# Mutations in a minibinder against an HD domain-containing protein

The target is an HD domain-containing protein from Pseudomonadota.

Target sequence: MTDVAPVTLAQLRAAFPALPESPLIDRAFAYARDRSPAYLFNHVARSWMFAARLAALELVEHDAEVLAVSTLLHDLGLTDHAPGPNRFEVNGAGVAAAFAREQGFDDRRAQLVWDSIALHATPSISVFKEPEVALCARGIGIDFGTPDNDVLGAAAIASTIAAAPRLDMKRRFTACLCHMAKTRPEITYANFIRDFGERLVPGYRAPSWVDAVFSGPFSE

Starting minibinder sequence: GGKDVKELREKLIQFAYQMGSPLTPELRGAISGLSAKAIDVVDKNPDEEDSKVAAMVKKAVKAAFSNYDKHFVRMGASQVVRFILLLRRKRARQ

Modelled complex:
């Protein structure tokens, strides 16, 4: 499993020839590949493919380079390459926005990258933002079986998975999240990793909003 | 049918509300007309490619919301196109 090569750009483009191409996207692809284990890299590559397929199918005008950078780099916060004290989405967003600026993105484009990644696991908000932010969250969501799977249809999903295999995604992703909940619990309290910590990690204890309300300094 | 038109209209009213847009009589009229038009496109093009149906619907959205800002129009188009593509999937299974 650990010896399986991650997906290549050529393999993704063979599966979806309309996938955008630019030297900047090539650099973002390599950046994510070099900083992710193969299962996680294939996940972000599938997320990019799903987002691009949605955009093509729905005819959504968007910045293709922003979308590619955002989807490909969206899980850096789950790696050692985006350390920080905040929820993993914010830690990763900062690193990705810095990468984008180094590649020449202006403030607006870098902010779209930051927003896309910071909000990627909060689709109830992200789908109301700019097209790139919404598409990023929707593409990622497809890799977890959201209703947008029905929009793309089974053939497009199967083709994408054949190009970028899941590589034991359910087990490996769960282990990654549990490790984070165990070793850095404070970056998990406000996001979906809290569920993994509470259910799967012995001794994990997250702050309670109920407790906060009733233990506050006010009489009411 | 009429059921699909009502459902899309209700989703678009909710969309406008969530975007913070005042539900003026003009906006309500535009939503109603758009909902009817979008379902008519689906009804009349059962065998057409998804991309061509999406383009027809997107054109209708741009026309219906021509006096609204670019973000509202883009997000409105996303709502309608997503709805009609899911409707086409549902009908194809029947």
């Amino acid at each position: 499993m650990t010896d399986v090569a991650p997906v290549t750009l050529a393999q993704l483009r063979a599966a979806f020839p309309a996938l955008p191409e630019s030297p900047l996207i090539d650099r973002a692809f390599a950046y994510a590949r070099d900083r992710s284990p193969a299962y996680l890299f294939n996940h972000v590559a599938r997320s990019w493919m799903f987002a691009a397929r949605l955009a093509a199918l729905e005819l959504v005008e968007h910045d293709a380079e922003v979308l590619a950078v955002s989807t490909l780099l969206h899980d850096l916060g789950l790696t050692d390459h985006a350390p920080g004290p905040n929820r993993f989405e914010v830690n990763g967003a900062g690193v990705a926005a810095a990468f984008a600026r180094e590649q020449g993105f202006d403030d607006r484009r870098a902010q779209l990258v930051w927003d896309s990644i910071a909000l990627h696991a909060t689709p109830s908000i992200s789908v109301f933002k700019e097209p790139e932010v919404a598409l990023c969250a929707r593409g990622i969501g497809i890799d977890f079986g959201t209703p947008d799977n029905d929009v793309l249809g089974a053939a497009a999903i199967a083709s994408t998975i054949a190009a970028a295999p899941r590589l034991d995604m359910k087990r490996r992703f769960t282990a990654c999240l549990c490790h984070m909940a165990k070793t850095r619990p404070e970056i998990t309290y406000a996001n979906f990793i809290r569920d993994f910590g509470e259910r799967l990690v012995p001794g994990y204890r997250a702050p309670s909003w109920v407790d906060a309300v009733f233990s506050g300094p006010f009489s009411e | 049918g009429g059921k699909d038109v009502k459902e899309l209209r209700e989703k678009l009213i909710q969309f406008a509300y969530q975007m913070g847009s005042p539900l003026t009589p003009e906006l309500r009229g535009a939503i109603s007309g758009l909902s009817a038009k979008a379902i008519d496109v689906v009804d009349k093009n059962p065998d057409e490619e998804d991309s061509k149906v999406a383009a027809m619907v997107k054109k209708a959205v741009k026309a219906a919301f021509s006096n609204y800002d670019k973000h509202f129009v883009r997000m409105g188009a996303s709502q309608v196109v997503r709805f009609i593509l899911l409707l086409r999937r549902k009908r194809a299974r029947q």

All structures and changes in binding described here are computed predictions, not measurements.

## Ala55Lys + His71Met

What happens when the starting binder takes on Ala55Lys + His71Met?

Prediction: Binding is greatly reduced, and the start remains the parent sequence, the best so far and the basis for the next design. Ala55 in helix 3 grazes target Leu59, while His71 in helix 4 hydrogen-bonds to the backbone of target Phe128 and rests against Lys129. Methionine cannot replace that bond, but the mutant has no reliable modelled placement, and neither mutation can be blamed alone.

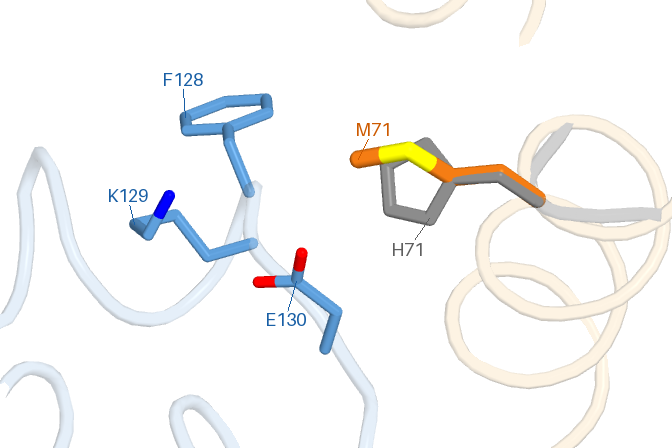
His71Met, laid onto the parent's pose, with the old side chain in gray, the new one in orange and target Phe128, Lys129 and Glu130 in blue. These views use one predicted model apiece and draw its polar contacts as dashes; the text counts only contacts that most of the models share.

## Ser51Thr

What does Ser51Thr do in the binder's helix 3?

Prediction: Binding is greatly improved, and this design becomes the parent sequence. Serine only brushes target Leu59, whereas threonine settles against target Leu57. Its extra methyl group probably supplies nonpolar surface that suits the leucine.

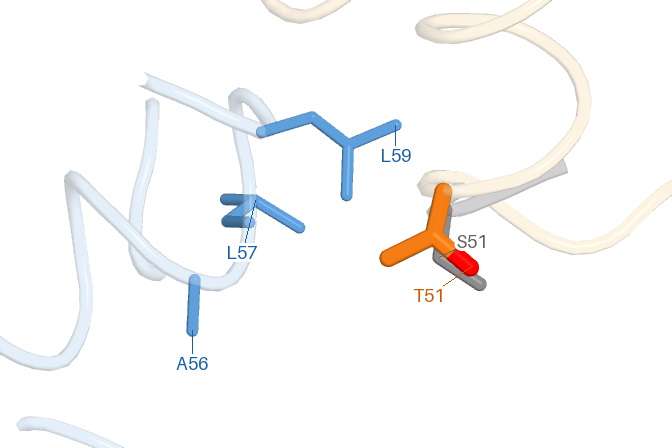
Ser51Thr beside target Ala56, Leu57 and Leu59.

## Arg82Tyr

How does the binder fare with Arg82Tyr in helix 4?

Prediction: The mutation reduces binding, so Arg82 stays. Arginine forms a salt bridge with target Asp148, although it also lies near the like charge of target Arg138. Tyrosine instead contacts target Val151, as binder Leu85 now does too. The salt bridge appears to be worth more than this packing and any relief from repulsion.

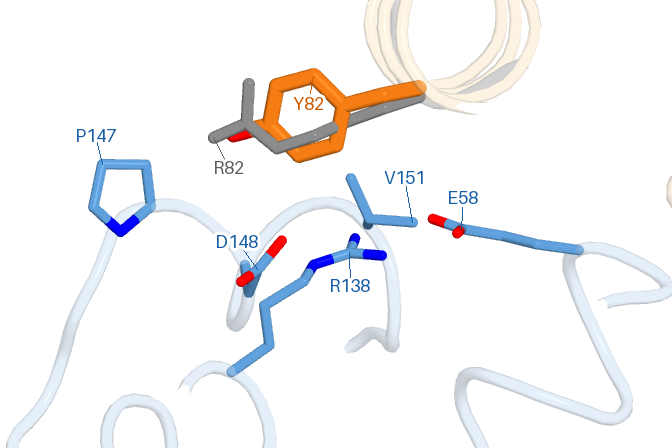
Arg82Tyr among target Glu58, Arg138, Pro147, Asp148 and Val151.

## Thr51Arg

What follows from Thr51Arg, which puts a long, charged side chain in helix 3?

Prediction: Binding is reduced, and the parent sequence keeps Thr51. Arginine gives up threonine's contact with target Leu57 and only skims Ala56 and Leu59. A compact side chain with a methyl group seems a better match for this nonpolar patch.

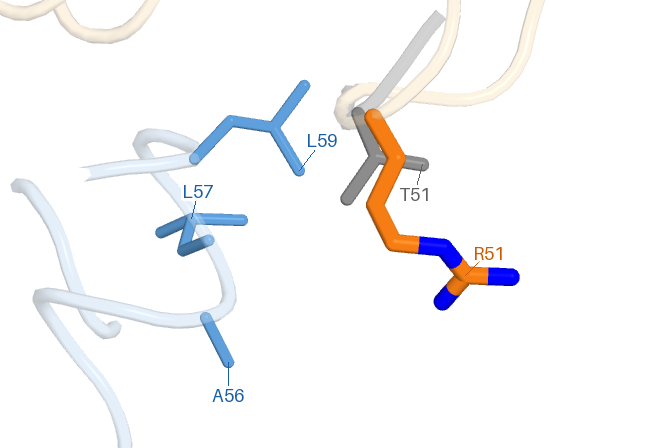
Thr51Arg near target Ala56, Leu57 and Leu59.

## Gln18Val + Leu86Phe

What is the effect of Gln18Val + Leu86Phe, in helices 1 and 4?

Prediction: Together they greatly reduce binding, and neither is kept. Valine contacts target Phe128, as glutamine does. Leu86 lies against target Asp150 and Val151, but phenylalanine retains only Asp150. Elsewhere, binder Leu85 gains target Val151 and binder Thr51 loses target Leu57. This suggests a shift in how the binder sits, which either mutation could cause.

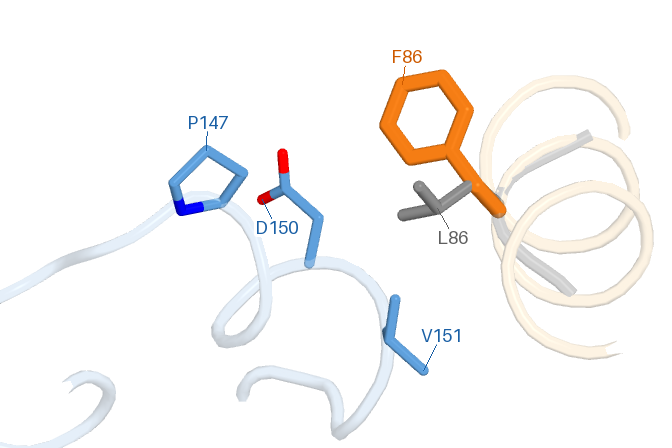
Leu86Phe with target Pro147, Asp150 and Val151.

## Met75Pro

How does Met75Pro in helix 4 affect the design?

Prediction: Binding is reduced, so proline is left out. Methionine leans on target Phe128, while proline hardly reaches Val127. Binder Phe15 picks up a contact with target Phe128, but binder His71 loses both its backbone hydrogen bond there and its contact with Lys129. Proline lacks the amide hydrogen that a helix uses, so it may distort the turn carrying His71.

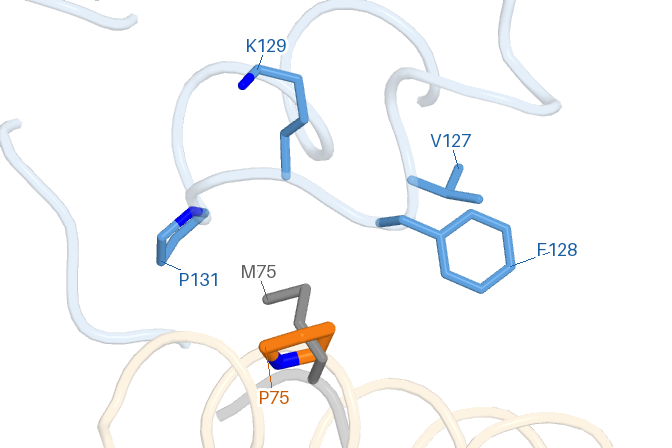
Met75Pro alongside target Val127, Phe128, Lys129 and Pro131.

## Phe15Asp

Does Phe15Asp in helix 1 alter binding?

Prediction: It reduces binding, and Phe15 is retained. In the parent sequence, this phenylalanine has no steady target contact, and aspartate makes only a glancing one with target Phe128. The contacts do not explain the loss, though a charge in place of an aromatic ring might disturb the binder's own packing.

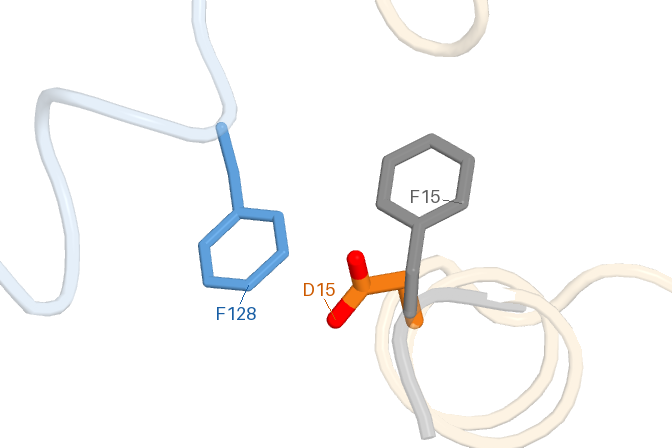
Phe15Asp near target Phe128.

## Val81Tyr

What happens when Val81Tyr enlarges a side chain in helix 4?

Prediction: Binding is sharply reduced, and the parent sequence stands. Valine sits against target Glu58. Tyrosine reaches both Glu58 and Leu59, but binder Asp50 loses its contact with target Leu57. The ring may be too bulky to let the neighboring helix sit as before.

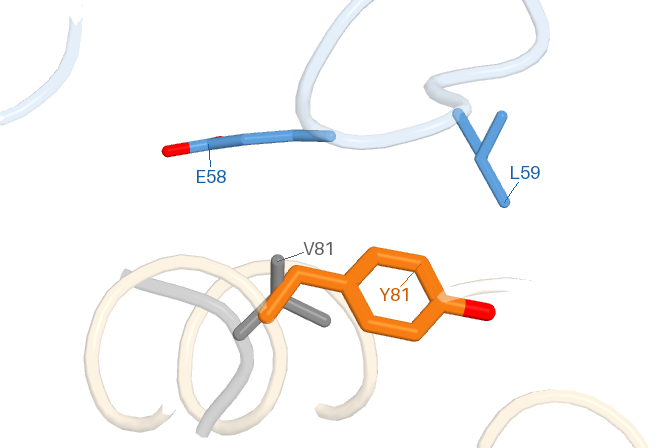
Val81Tyr beside target Glu58 and Leu59.

## Val81Ala

And when Val81Ala shrinks the same side chain?

Prediction: Here too binding is greatly reduced, so Val81 stays. Alanine still meets target Glu58, and the contacts alone do not account for the drop. With both a larger and a smaller residue faring poorly, the likely reading is that valine fills this space closely.

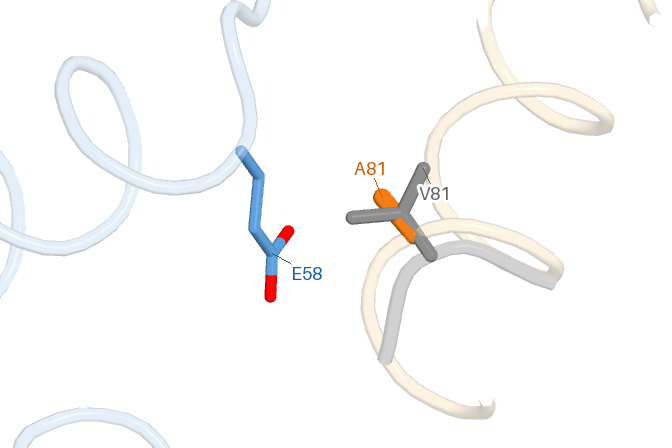
Val81Ala beside target Glu58.

## Ala54Val

What comes of Ala54Val in helix 3?

Prediction: The mutation greatly improves binding and joins Ser51Thr in the parent sequence. Alanine has only faint contact with target Leu57 and Leu59, whereas valine fits against Glu58 and Leu59. Binder Lys58 also gains a hydrogen bond to the backbone of target Glu58, and binder Leu85 reaches target Val151. The branched side chain plausibly fills a gap and helps seat the surrounding interface.

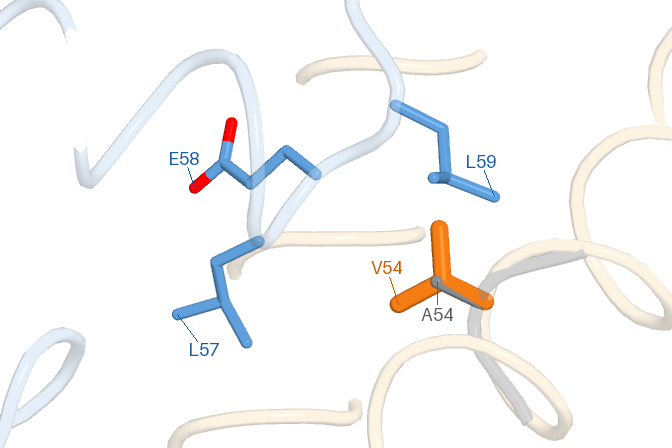
Ala54Val with target Leu57, Glu58 and Leu59.

## Arg74Asn + Met75Val

How do the adjacent helix 4 mutations Arg74Asn + Met75Val fare?

Prediction: Binding is improved, and both enter the parent sequence. Arginine lies along target Pro131, which the shorter asparagine only grazes. Valine preserves methionine's contact with target Phe128, and binder Arg89 adds packing against target Asp150. A less flexible side chain may hold the target's ring at lower entropic cost, but the two mutations' contributions cannot be separated.

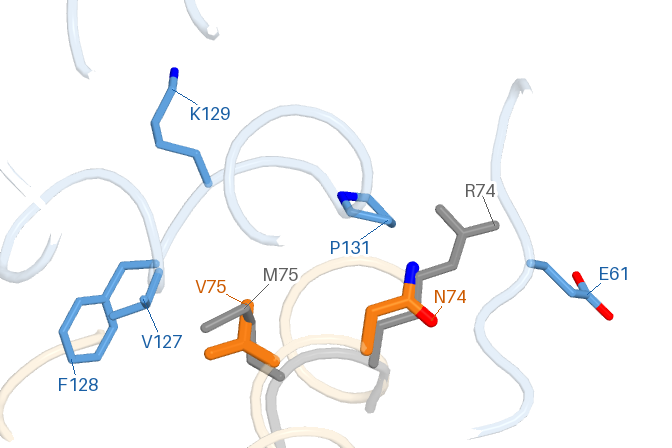
Arg74Asn + Met75Val with target Glu61, Val127, Phe128, Lys129 and Pro131.

## Asp50Glu

What does Asp50Glu, which lengthens an acidic side chain in helix 3, do?

Prediction: Binding is reduced, leaving Asp50 in place. Either residue contacts target Leu57. With glutamate, however, packing is lost between binder Thr51 and target Leu57, binder Leu85 and target Glu58, and binder Arg89 and target Asp150. The added methylene may nudge the binder out of its close fit.

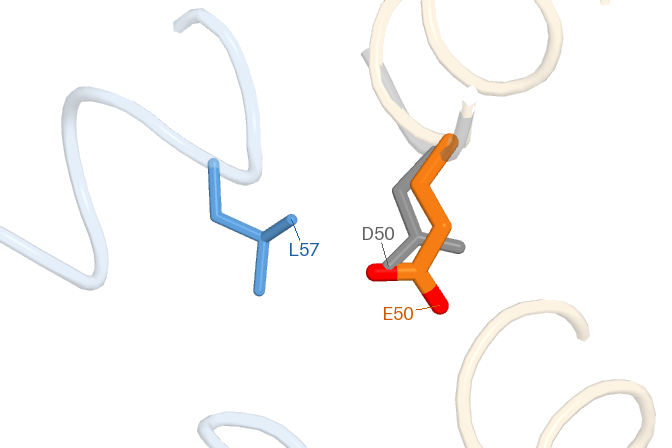
Asp50Glu next to target Leu57.

## Ser78Glu

How does the design respond to Ser78Glu in helix 4?

Prediction: The result is reduced binding, so Ser78 remains. Serine lightly touches target Glu58 and Arg138, while glutamate lies against Arg138 and forms a salt bridge with it. That gain does not explain the outcome. Perhaps stripping water from a carboxylate and placing it near target Glu58 costs more than the bridge returns.

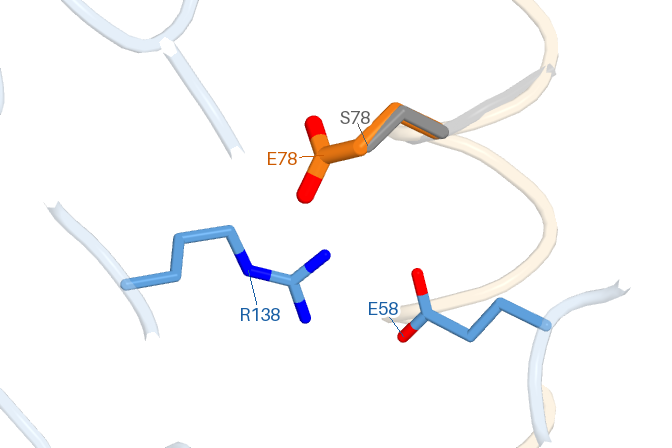
Ser78Glu with target Glu58 and Arg138.

## Val41Ile + Asn67Asp

What about Val41Ile + Asn67Asp, in helix 2 and a loop of the binder?

Prediction: Binding is essentially unchanged, and the pair is not carried forward. Neither position makes steady contact with the target before or after mutation, which is consistent with the lack of effect.

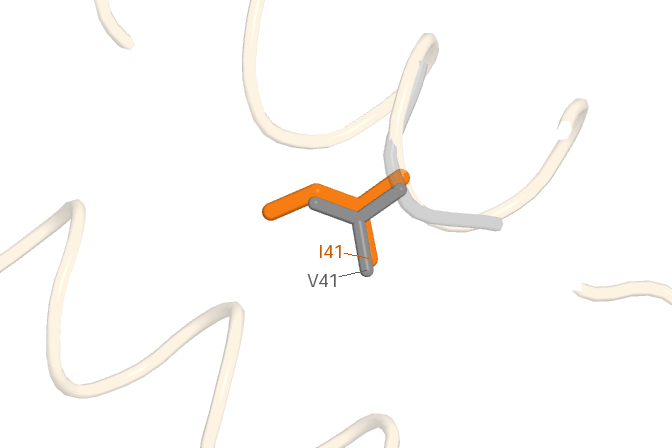
Val41Ile, with no target residue close enough to be drawn.

## Ala55Leu

Where does Ala55Leu in helix 3 leave the design?

Prediction: Binding stays about the same, and the parent sequence keeps Ala55. Leucine turns alanine's marginal contact with target Leu59 into a fuller one, without evident benefit. Binder Val54 already lies against that leucine, so further coverage may add little.

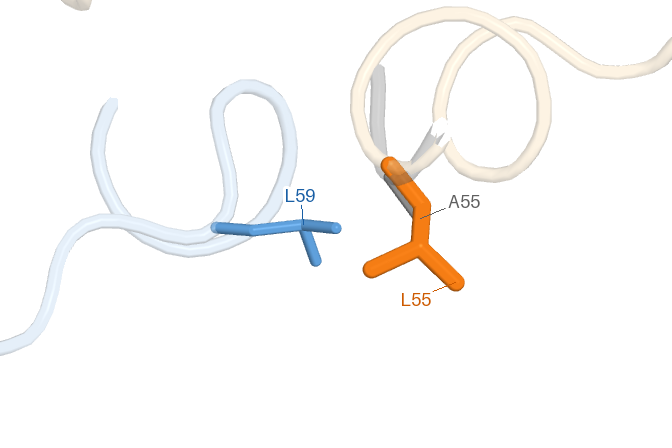
Ala55Leu beside target Leu59.

## Lys58Glu

What happens when Lys58Glu reverses a charge in the binder's helix 3?

Prediction: The reversal reduces binding and is not kept. Binder Lys58 hydrogen-bonds to the backbone of target Glu58 and Leu59, while glutamate merely brushes them. A carboxylate cannot donate hydrogen bonds to backbone carbonyls, and it may also be repelled by the target's glutamate.

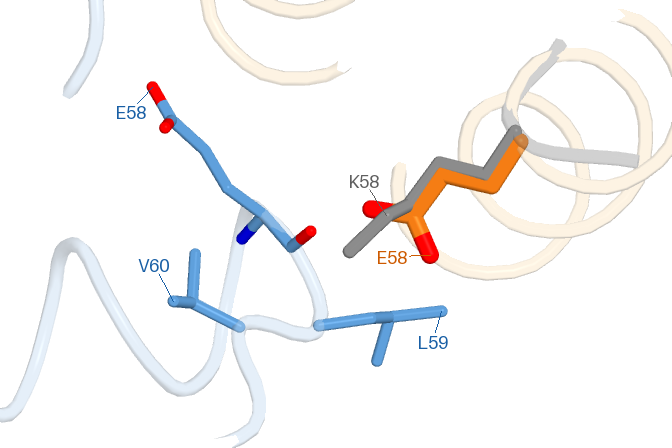
Binder Lys58Glu with target Glu58, Leu59 and Val60.

## The final design

Which design ranks highest overall?

It carries Ser51Thr + Ala54Val + Arg74Asn + Met75Val. Its predicted binding is greatly improved over the start, and its interface is modelled with confidence.

Final sequence: GGKDVKELREKLIQFAYQMGSPLTPELRGAISGLSAKAIDVVDKNPDEEDTKVVAMVKKAVKAAFSNYDKHFVNVGASQVVRFILLLRRKRARQ

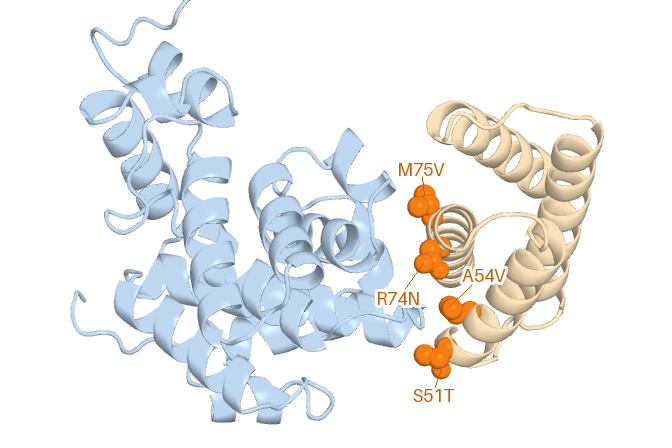
The whole final complex, with the target in pale blue, the binder in pale orange and the side chains that differ from the start as orange spheres.

## What does this target want from a binder?

Around target Leu57, Glu58 and Leu59, the predictions favor compact, branched side chains: binder Thr51, Val54 and Val81, supported by Leu85. They also favor the short Asp50 and a hydrogen-bond donor, Lys58, for the target backbone. Size appears to matter here, since arginine at 51, glutamate at 50, and either tyrosine or alanine at 81 all reduce predicted binding.

At target Phe128, the favored binder offers packing from Gln18, Met19 and a nonpolar residue at 75, with His71 bonding to the backbone. Val75 is supported only in combination with Asn74. Along target Asp148 to Val151, the favored arrangement has binder Arg82 for the salt bridge, Leu85 and Leu86 for aliphatic packing, and Arg89 for backbone hydrogen bonds.

The predictions disfavor proline at binder position 75 and new negative charges at 15, 58 and 78. A new contact, even a salt bridge, does not ensure a gain. The largest predicted improvements come from small additions of nonpolar bulk facing the target's Leu57 to Leu59 stretch that leave the rest of the interface intact.